The binder, an antibody Fv, covers a lysine- and asparagine-rich loop, the strands flanking it and parts of nearby helices on an LpdD-like chaperone-like domain-containing protein from a Deltaproteobacteria bacterium. All structures and binding outcomes here come from computer prediction, not measurement.

Target: MTILSETKGRFTIRAYIKKIGDDLLVVLSGGKKHIGAAGFAQPRPSLKNKNKISATSSVYTYLGHKEDTIVKSISEELSKRLNRKVVVLAGIHWDNIRKKDIEIVKKLCGIITQKIIKSVAGVC

Starting design: VH: EVKLVESGGGLVKPGGSLKLSCAASGFDFDRYITSWIRQTPEKRLEWVATIQVKFGVAYYPDSVKGRFTISKDNARNTLYLQMSSLRSGDTALYYCTRPGYGLIDNRVWGQGTTVTVSS VL: DVLMTQTPLSLPVSLGDQASISCRSSQSLLDDDDDDSLEWYLQKPGQSPKLLIYKASYRASGVPDRFSGSGSGTDFTLKISRVEAEDLGVYYCFQGSKDSDTFGSGTKLEIK

Predicted complex (target, then binder):
């Protein structure tokens, strides 16, 4: 299991990555550590570009509607970039989060996603 | 390091057959979309074949459809181009390439192998 | 098939000049993700083509910032702000967003 993290100010996001054969399970946590949503993505051929891999996903949301957007985006990105099935479980939540802080959290999610890709692909 | 090495080119008469190989190192073909692209003596670049190994799909332009077959050998991590019914218009330097989509932003090219179709 | 019209075919320059190369497609190159599936390559003599720009405007790793791509849909431009000797060669535009992959005919960047 690989563990990655990224921090900005009071916001830390951790990714726990387990390979299941060729496929990935990724657990994202930050702030309150409750599972809020899960995204299930698989790669598919792009409809308009034979040189590109795309992805489709399904999302299940427990308590937080916010995490559904995050798990959809990240699971699809990982699946198309790594060409494998990906499950993302996310518990990313802070009380009293301001709009500017939401943008910080979104940036952290983008950075951690790229770290996951580089780690799994073996690319620096 | 990602590398592609083409081989199997040579001189062949019209109507003949030839099989090109592309050995990969630094990545697995089954995670990527890969292609054959050729460069004519006039320096034009022409797409020849694409394979999406994971999805079991191959694509060809009309100019080679039915004559060329792209395939992969799982055990050798090697891409092939089987060419038949060769014509003088097939004379070119044949490159094996990996598109830049997916893991990285760069298309990787081999150094090419020359096919000459001449009577 | 998508036609890729590249102009000029030959571009003589002095070192330090700005250079501009145009590529026009017969169809829109926007893909499923609203990315322009347009790439620029440089081929130096005796070498394989090397990617410069992908998605119309993003520089590939290791490409100097004097190279920039712009445009969307059907009209695309590659600019070199200050041509250096290492930039000489043939430039190709490429599309792969349709039923076939196609390259422009090439633009030879050469010293006056």
């Amino acid at each position: 299991m690989t563990i990655l993290s990224e921090t900005k100010g009071r916001f830390t996001i951790r990714a726990y990555i387990k390979k299941i054969g060729d496929d990935l399970l990724v657990v994202l946590s930050g702030g309150k550590k409750h599972i809020g949503a899960a995204g299930f993505a698989q790669p598919r051929p792009s409809l308009k570009n034979k040189n590109k891999i795309s992805a489709t996903s399904s999302v299940y949301t427990y308590l937080g509607h916010k995490e559904d957007t995050i798990v959809k985006s990240i699971s699809e990105e990982l699946s198309k970039r790594l060409n494998r099935k990906v499950v993302v479980l996310a518990g990313i939540h802070w009380d009293n989060i301001r709009k500017k802080d939401i943008e910080i959290v979104k940036k952290l999610c983008g950075i951690i996603t790229q770290k996951i890709i580089k780690s799994v692909a073996g690319v620096c | 390091e990602v590398k592609l090495v083409e081989s199997g080119g040579g001189l062949v008469k019209p109507g003949g057959s030839l099989k090109l190989s592309c050995a990969a190192s630094g990545f697995d073909f089954d995670r990527y979309i890969t292609s054959w692209i050729r460069q004519t003596p006039e320096k034009r670049l022409e797409w020849v074949a694409t394979i999406q190994v994971k999805f079991g799909v191959a694509y060809y332009p009309d100019s080679v459809k039915g004559r060329f077959t792209i395939s992969k050998d799982n055990a050798r991590n090697t891409l092939y181009l089987q060419m038949s019914s060769l014509r003088s218009g097939d004379t070119a330097l044949y490159y094996c390439t990996r598109p830049g989509y997916g893991l990285i932003d760069n298309r990787v090219w081999g150094q090419g192998t020359t096919v000459t179709v001449s009577s | 098939d998508v036609l890729m019209t590249q102009t000029p075919l030959s571009l003589p320059v002095s070192l330090g000049d700005q250079a501009s190369i145009s590529c026009r497609s017969s169809q829109s190159l926007l893909d499923d993700d609203d990315d322009d599936s347009l790439e620029w390559y440089l081929q130096k003599p005796g070498q394989s083509p090397k990617l410069l720009i992908y998605k119309a405007s993003y520089r590939a790793s290791g490409v100097p910032d004097r190279f920039s791509g712009s445009g969307s849909g059907t009209d695309f431009t590659l600019k070199i702000s200050r041509v250096e000797a290492e930039d000489l060669g043939v430039y190709y535009c490429f599309q792969g967003s349709k039923d076939s992959d196609t390259f422009g005919s090439g633009t030879k960047l050469e010293i006056k």

Numbering is sequential along each chain. H: and L: mark the binder's heavy and light chains, and unprefixed residues belong to the target. Each round is compared with the working design, the best one so far.

## Round 1

Q: What does L:Asp99Ser do in CDR-L3?

A: Predicted binding is essentially unchanged. Both residues only graze Lys50, so this negative charge seems to contribute little. The mutation is not kept.

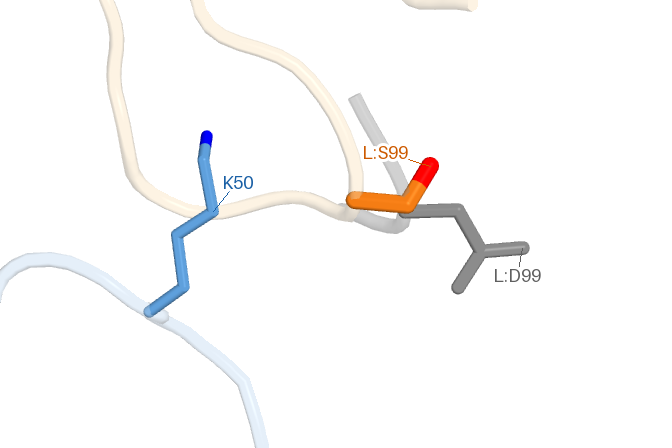
L:Asp99Ser near Lys50, with the old side chain gray, the new one orange and target residues blue. The close-ups each come from a single predicted structure, whose polar contacts are dashed; a bond that most other predictions lack is treated as absent in the text.

## Round 2

Q: How does H:Tyr101His + L:Asp101Tyr, in CDR-H3 and CDR-L3, fare?

A: The pair is predicted to diminish binding and is dropped. H:Tyr101 rested against Lys52, while L:Asp101 formed a salt bridge with Lys50 and a hydrogen bond with Asn51. The variant cannot be placed reliably. Tyrosine lacks aspartate's charge, a plausible cause, but this round cannot separate the two mutations.

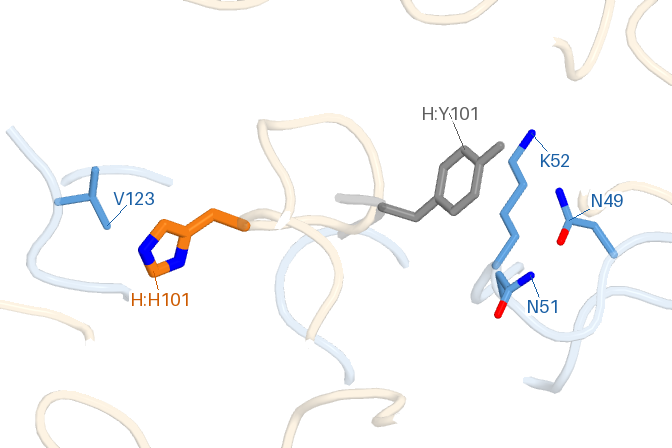
H:Tyr101His, overlaid on the earlier pose, with Asn49, Asn51, Lys52 and Val123.

## Round 3

Q: What about H:Tyr101Thr alone?

A: Predicted binding holds level, and tyrosine stays. The shorter threonine gives up the Lys52 contact and finds no lasting replacement. The ring therefore looks dispensable, which shifts suspicion for round 2 toward L:Asp101Tyr.

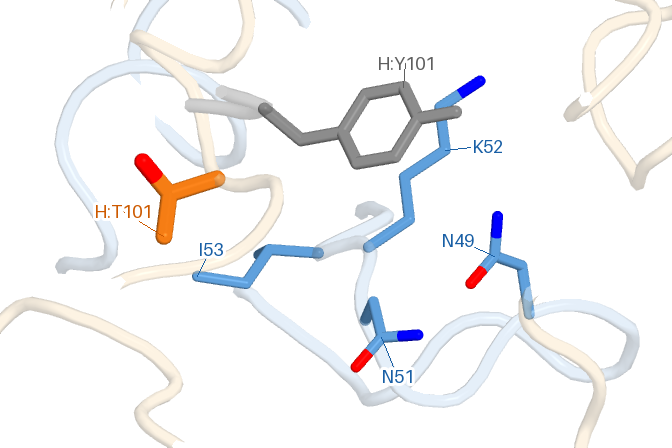
H:Tyr101Thr with Asn49, Asn51, Lys52 and Ile53.

## Round 4

Q: What follows from H:Pro99Gln, at the base of CDR-H3?

A: This mutation is predicted to boost binding and enters the working design. Glutamine lies against Asn51, as proline did, while H:Gln52 gains contact with Pro45 and H:Tyr101 with Arg81. Removing proline's backbone constraint may let the loop settle better, and an amide suits a polar neighbor like Asn51.

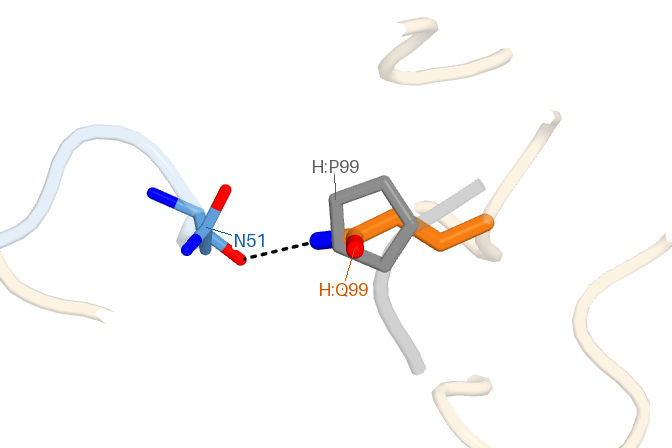
H:Pro99Gln beside Asn51.

## Round 5

Q: What is the effect of H:Tyr101Phe + L:Asp101Leu?

A: The pair is predicted to diminish binding sharply and is discarded. H:Tyr101 had been lying against Ile53, Arg81 and Leu82, and L:Asp101 held Lys50 and Asn51. No dependable pose emerges. Phenylalanine removes only a hydroxyl, whereas leucine can form neither the salt bridge nor the side-chain hydrogen bond. Aspartate's loss is again the likelier cause, though it is not isolated.

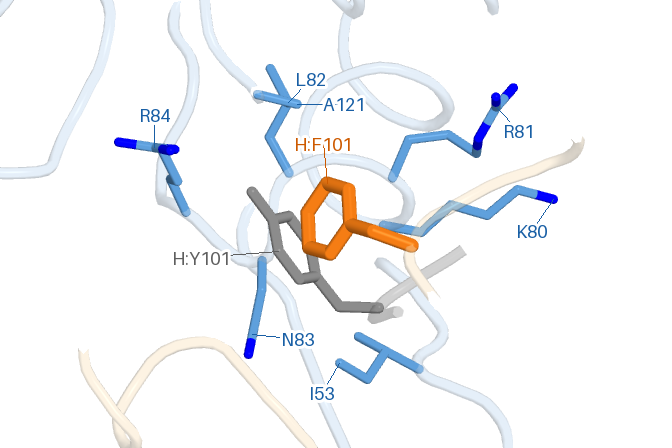
H:Tyr101Phe, overlaid on the earlier pose, with Ile53, Arg81, Leu82 and neighbors.

## Round 6

Q: How does the design respond to L:Ser37Leu in CDR-L1?

A: A boost in binding is predicted, so leucine is carried forward. Serine by now only brushed Asn49, and leucine lightly touches both Asn49 and Lys52. Elsewhere, H:Ile104 meets Ala121 and L:Lys98 makes a backbone hydrogen bond with Lys50, while H:Lys54 loses its packing against Asn83 and H:Asp28 nears the like-charged Asp22. Leucine may fill space beside the target loop, but such faint contacts do not fully explain the gain.

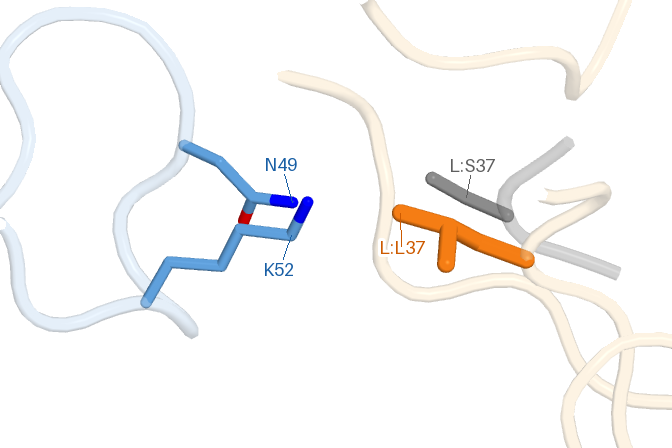
L:Ser37Leu with Asn49 and Lys52.

## Round 7

Q: What happens with H:Ile33Asp in CDR-H1?

A: On its own, it is predicted to diminish binding greatly, and isoleucine stays. Isoleucine nestled against Asn51, Lys52 and Ile53, and with aspartate the complex has no trustworthy pose. Despite the lysine nearby, this spot appears to need nonpolar packing, and burying a charge there is probably costly.

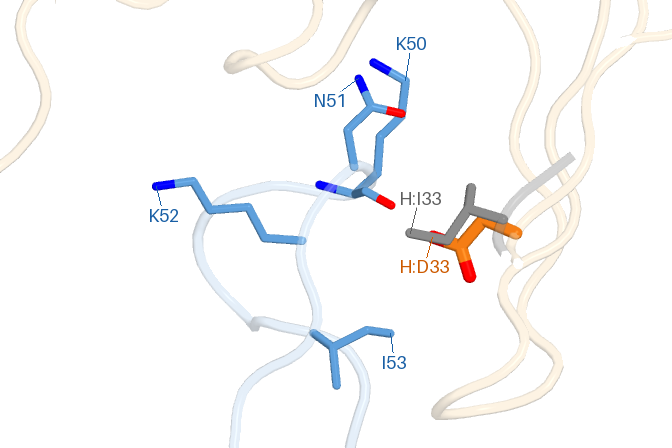
H:Ile33Asp, overlaid on the earlier pose, with Lys50, Asn51, Lys52 and Ile53.

## Round 8

Q: What does H:Leu103Ile do in CDR-H3?

A: No real change in binding is predicted, so leucine remains. It skimmed Arg81 and Gln114, whereas isoleucine leans on Lys118 and the neighboring H:Ile104 loses Ala121. The gain and loss may simply offset each other.

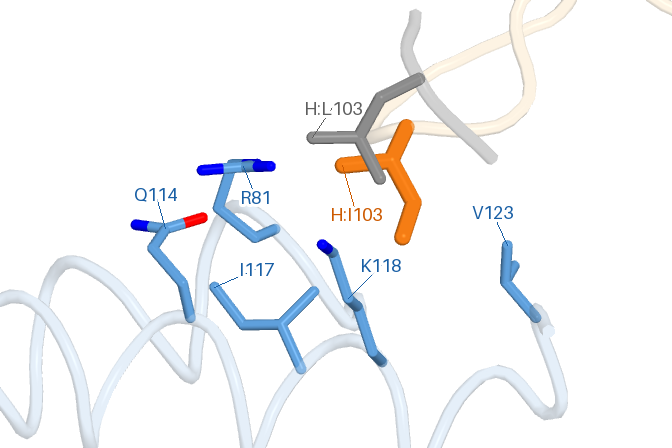
H:Leu103Ile with Arg81, Gln114, Ile117, Lys118 and Val123.

## Round 9

Q: How does H:Ile33Trp + L:Asp32Glu, in CDR-H1 and CDR-L1, turn out?

A: Together they are predicted to diminish binding severely, and neither is kept. The pose shifts, with tryptophan meeting Pro45 and Lys50 instead of isoleucine's Asn51, Lys52 and Ile53. Glutamate fails to keep aspartate's salt bridge with Lys48. Hydrogen bonds from H:Arg31 to Asn83 and H:Gln52 to Lys50 also vanish, and new contacts, such as H:Tyr32 with Asn83, evidently do not compensate. The bulky ring may force the shift, although either mutation could contribute.

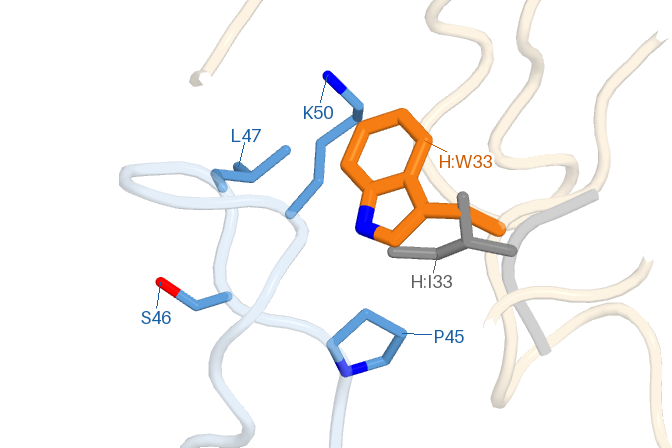
H:Ile33Trp, with the old binder overlaid on the new pose, near Pro45, Ser46, Leu47 and Lys50.

## Round 10

Q: And H:Ile33Leu + L:Ser97Gly, the latter in CDR-L3?

A: This combination is predicted to diminish binding steeply and is set aside. Leucine retains Asn51 but loses Lys52 and Ile53. Serine grazed Lys48 and Asn49, and glycine grazes only Asn49. H:Tyr101 picks up Ile53 and Asn83, but H:Gln99 loses its hydrogen bond and packing with Asn51. Isoleucine's branching may matter as well as its hydrophobicity, though glycine could also loosen CDR-L3.

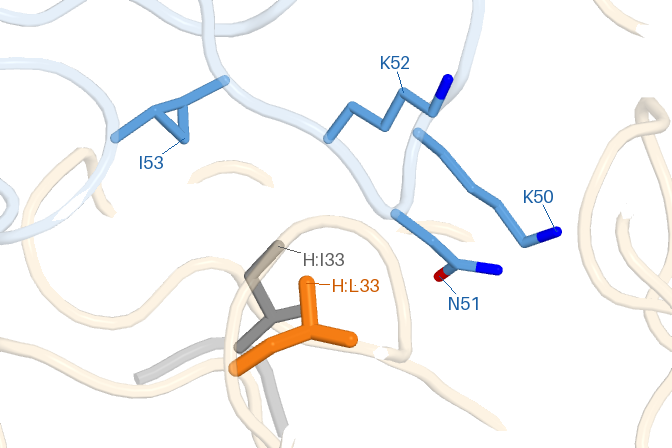
H:Ile33Leu with Lys50, Asn51, Lys52 and Ile53.

## Round 11

Q: What comes of H:Arg31Asn + L:Gly96Leu, in CDR-H1 and CDR-L3?

A: The pair is predicted to boost binding, and both join the working design. Asparagine keeps the backbone hydrogen bond with Asn83 and gives up arginine's packing against Leu82 and Arg84, but also removes a positive charge beside Arg84. Leucine preserves glycine's backbone hydrogen bond with Asn51, adds one with Asn49 and packs against Asn51. H:Lys54 also regains its hold on Asn83. Less repulsion and a closer fit to the loop could both help, and the credit cannot be divided.

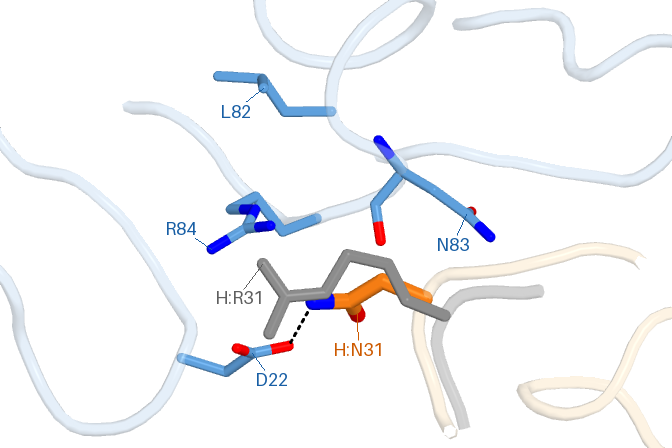
H:Arg31Asn with Asp22, Leu82, Asn83 and Arg84.

## Round 12

Q: What does H:Tyr101Leu do?

A: Predicted binding stays about the same, and tyrosine is retained. Its ring sat against Arg81, Leu82 and Ala121, while leucine only skims these and Arg84. As with threonine, close aromatic packing here seems optional.

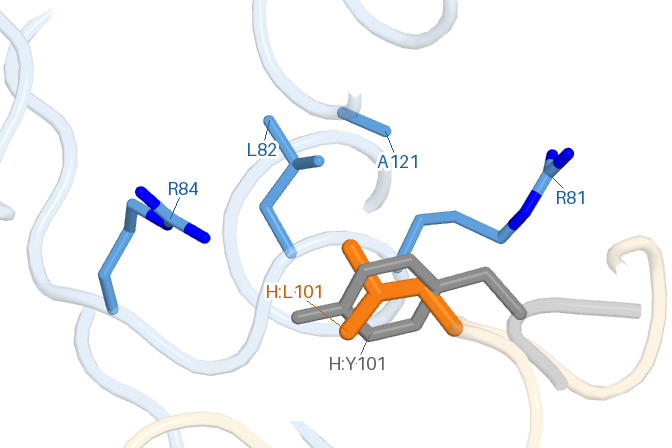
H:Tyr101Leu with Arg81, Leu82, Arg84 and Ala121.

## Round 13

Q: How does L:Lys98His in CDR-L3 fare?

A: It makes no appreciable difference to predicted binding and is not adopted. Both residues make a backbone hydrogen bond with Lys50, an interaction that probably depends little on the side chain.

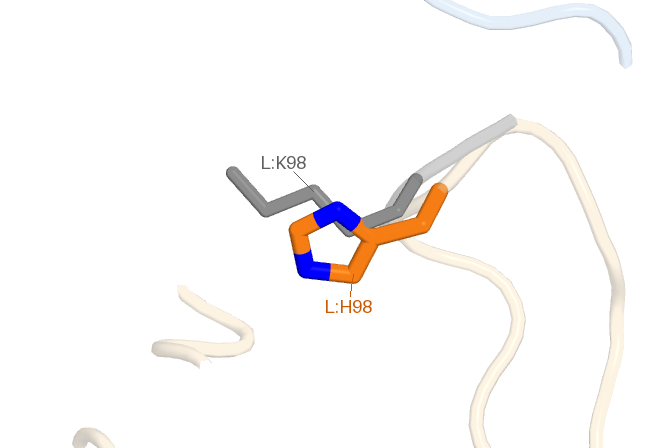
L:Lys98His, with no target residue near enough to be drawn.

## Round 14

Q: What is the result of H:Ile104Ser in CDR-H3?

A: Binding is predicted to remain much as it was, so isoleucine stays. It lay against Ile117 and Lys118, whereas the small, polar serine has no persistent partner. This helix contact appears to add little.

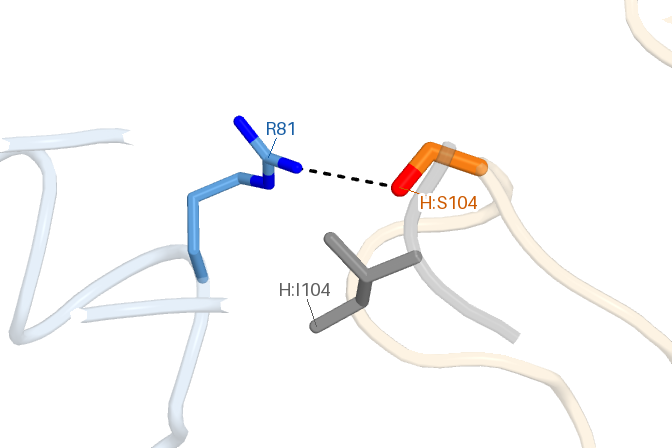
H:Ile104Ser, with the old binder overlaid on the new pose, near Arg81.

## Round 15

Q: What happens with H:Gln52Ala + H:Ile104Gln, in CDR-H2 and CDR-H3?

A: These are predicted to diminish binding drastically and are rejected. H:Gln52 packed against Pro45 and hydrogen-bonded to the backbone of Lys50 and Lys52, and alanine does none of this. The new H:Gln104 loses Ile117 and Lys118, but serine lost them without evident cost. That points to the missing H:Gln52 amide, although a penalty specific to H:Gln104 cannot be excluded.

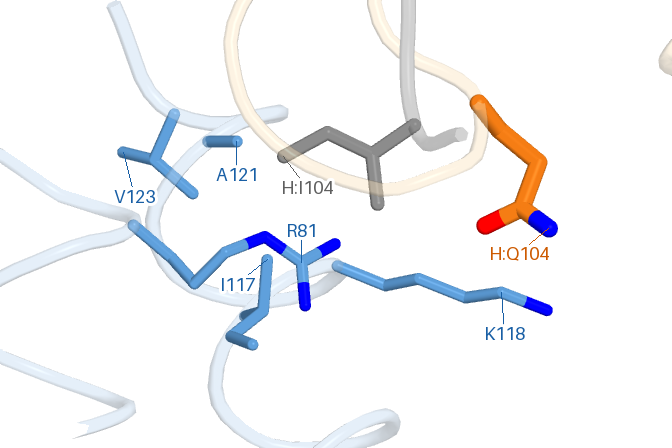
H:Ile104Gln with Arg81, Ile117, Lys118, Ala121 and Val123.

## Round 16

Q: What does L:Asp32Gly do in CDR-L1?

A: The prediction for binding hardly moves, and aspartate is kept. Its salt bridge and packing with Lys48 shrink to a faint touch, but L:Asp35 gains a salt bridge with Lys52 and L:Leu37 settles against that lysine. This acidic loop seems able to trade partners, which also suggests that tryptophan was the larger problem in round 9.

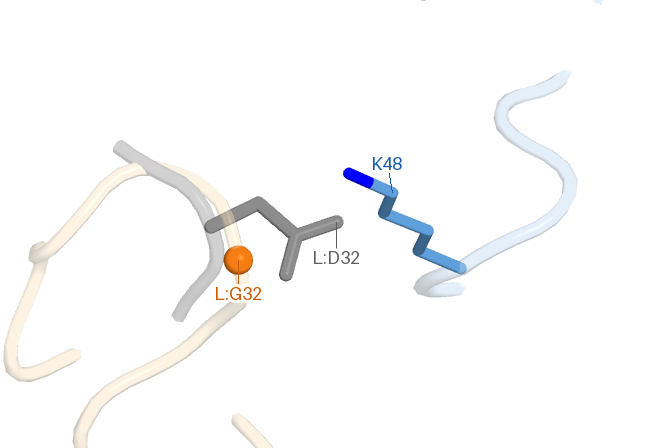
L:Asp32Gly beside Lys48.

## Round 17

Q: What follows from L:Leu96Phe?

A: Predicted binding is comparable, and leucine stays. Phenylalanine keeps the packing and backbone hydrogen bond with Asn51 but loses the bond with Asn49. The position seems to accept either hydrophobic side chain.

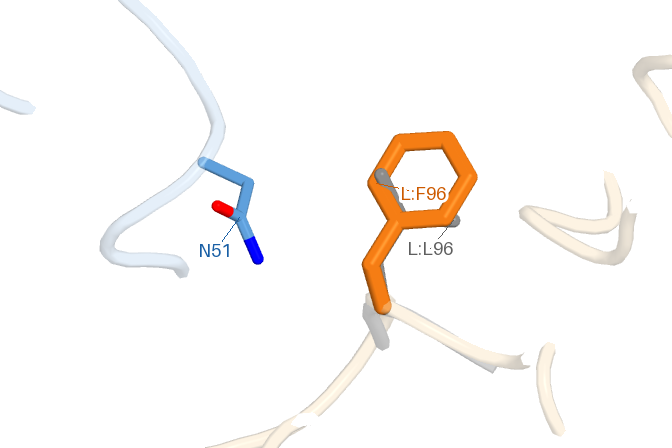
L:Leu96Phe beside Asn51.

## What the target wants

The best design comes from round 11 and carries H:Arg31Asn + H:Pro99Gln + L:Ser37Leu + L:Gly96Leu. It is predicted to bind far better than the start, with a confidently modelled interface.

Final design: VH: EVKLVESGGGLVKPGGSLKLSCAASGFDFDNYITSWIRQTPEKRLEWVATIQVKFGVAYYPDSVKGRFTISKDNARNTLYLQMSSLRSGDTALYYCTRQGYGLIDNRVWGQGTTVTVSS VL: DVLMTQTPLSLPVSLGDQASISCRSSQSLLDDDDDDLLEWYLQKPGQSPKLLIYKASYRASGVPDRFSGSGSGTDFTLKISRVEAEDLGVYYCFQLSKDSDTFGSGTKLEIK

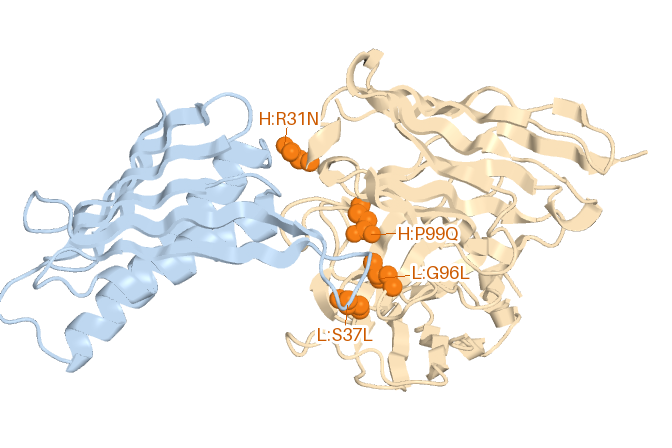
The final complex, with the target pale blue, the binder pale orange and side chains that differ from the start as orange spheres.

The predictions favor a close grip on the target's Asn49 to Ile53 stretch. The clearest requirement is a branched, nonpolar isoleucine at H:33, against Asn51, Lys52 and Ile53. Evidence from paired mutations also supports glutamine at H:52, bonding to the loop's backbone, and aspartate at L:101, engaging Lys50 and Asn51.

Around this core, the predictions favor glutamine over proline at H:99 and leucine over serine at L:37. Neutral asparagine at H:31, near Arg84, is favored in combination with leucine at L:96, where phenylalanine does about as well. H:101, H:103, H:104, L:32, L:98 and L:99 each tolerate the single mutations tried, so a visible contact, even a salt bridge, need not be essential.

The predictions argue against a negative charge at H:33 and, less certainly, against altering that side chain's size or branching, removing the H:52 amide or replacing the L:101 acid with a hydrophobic residue.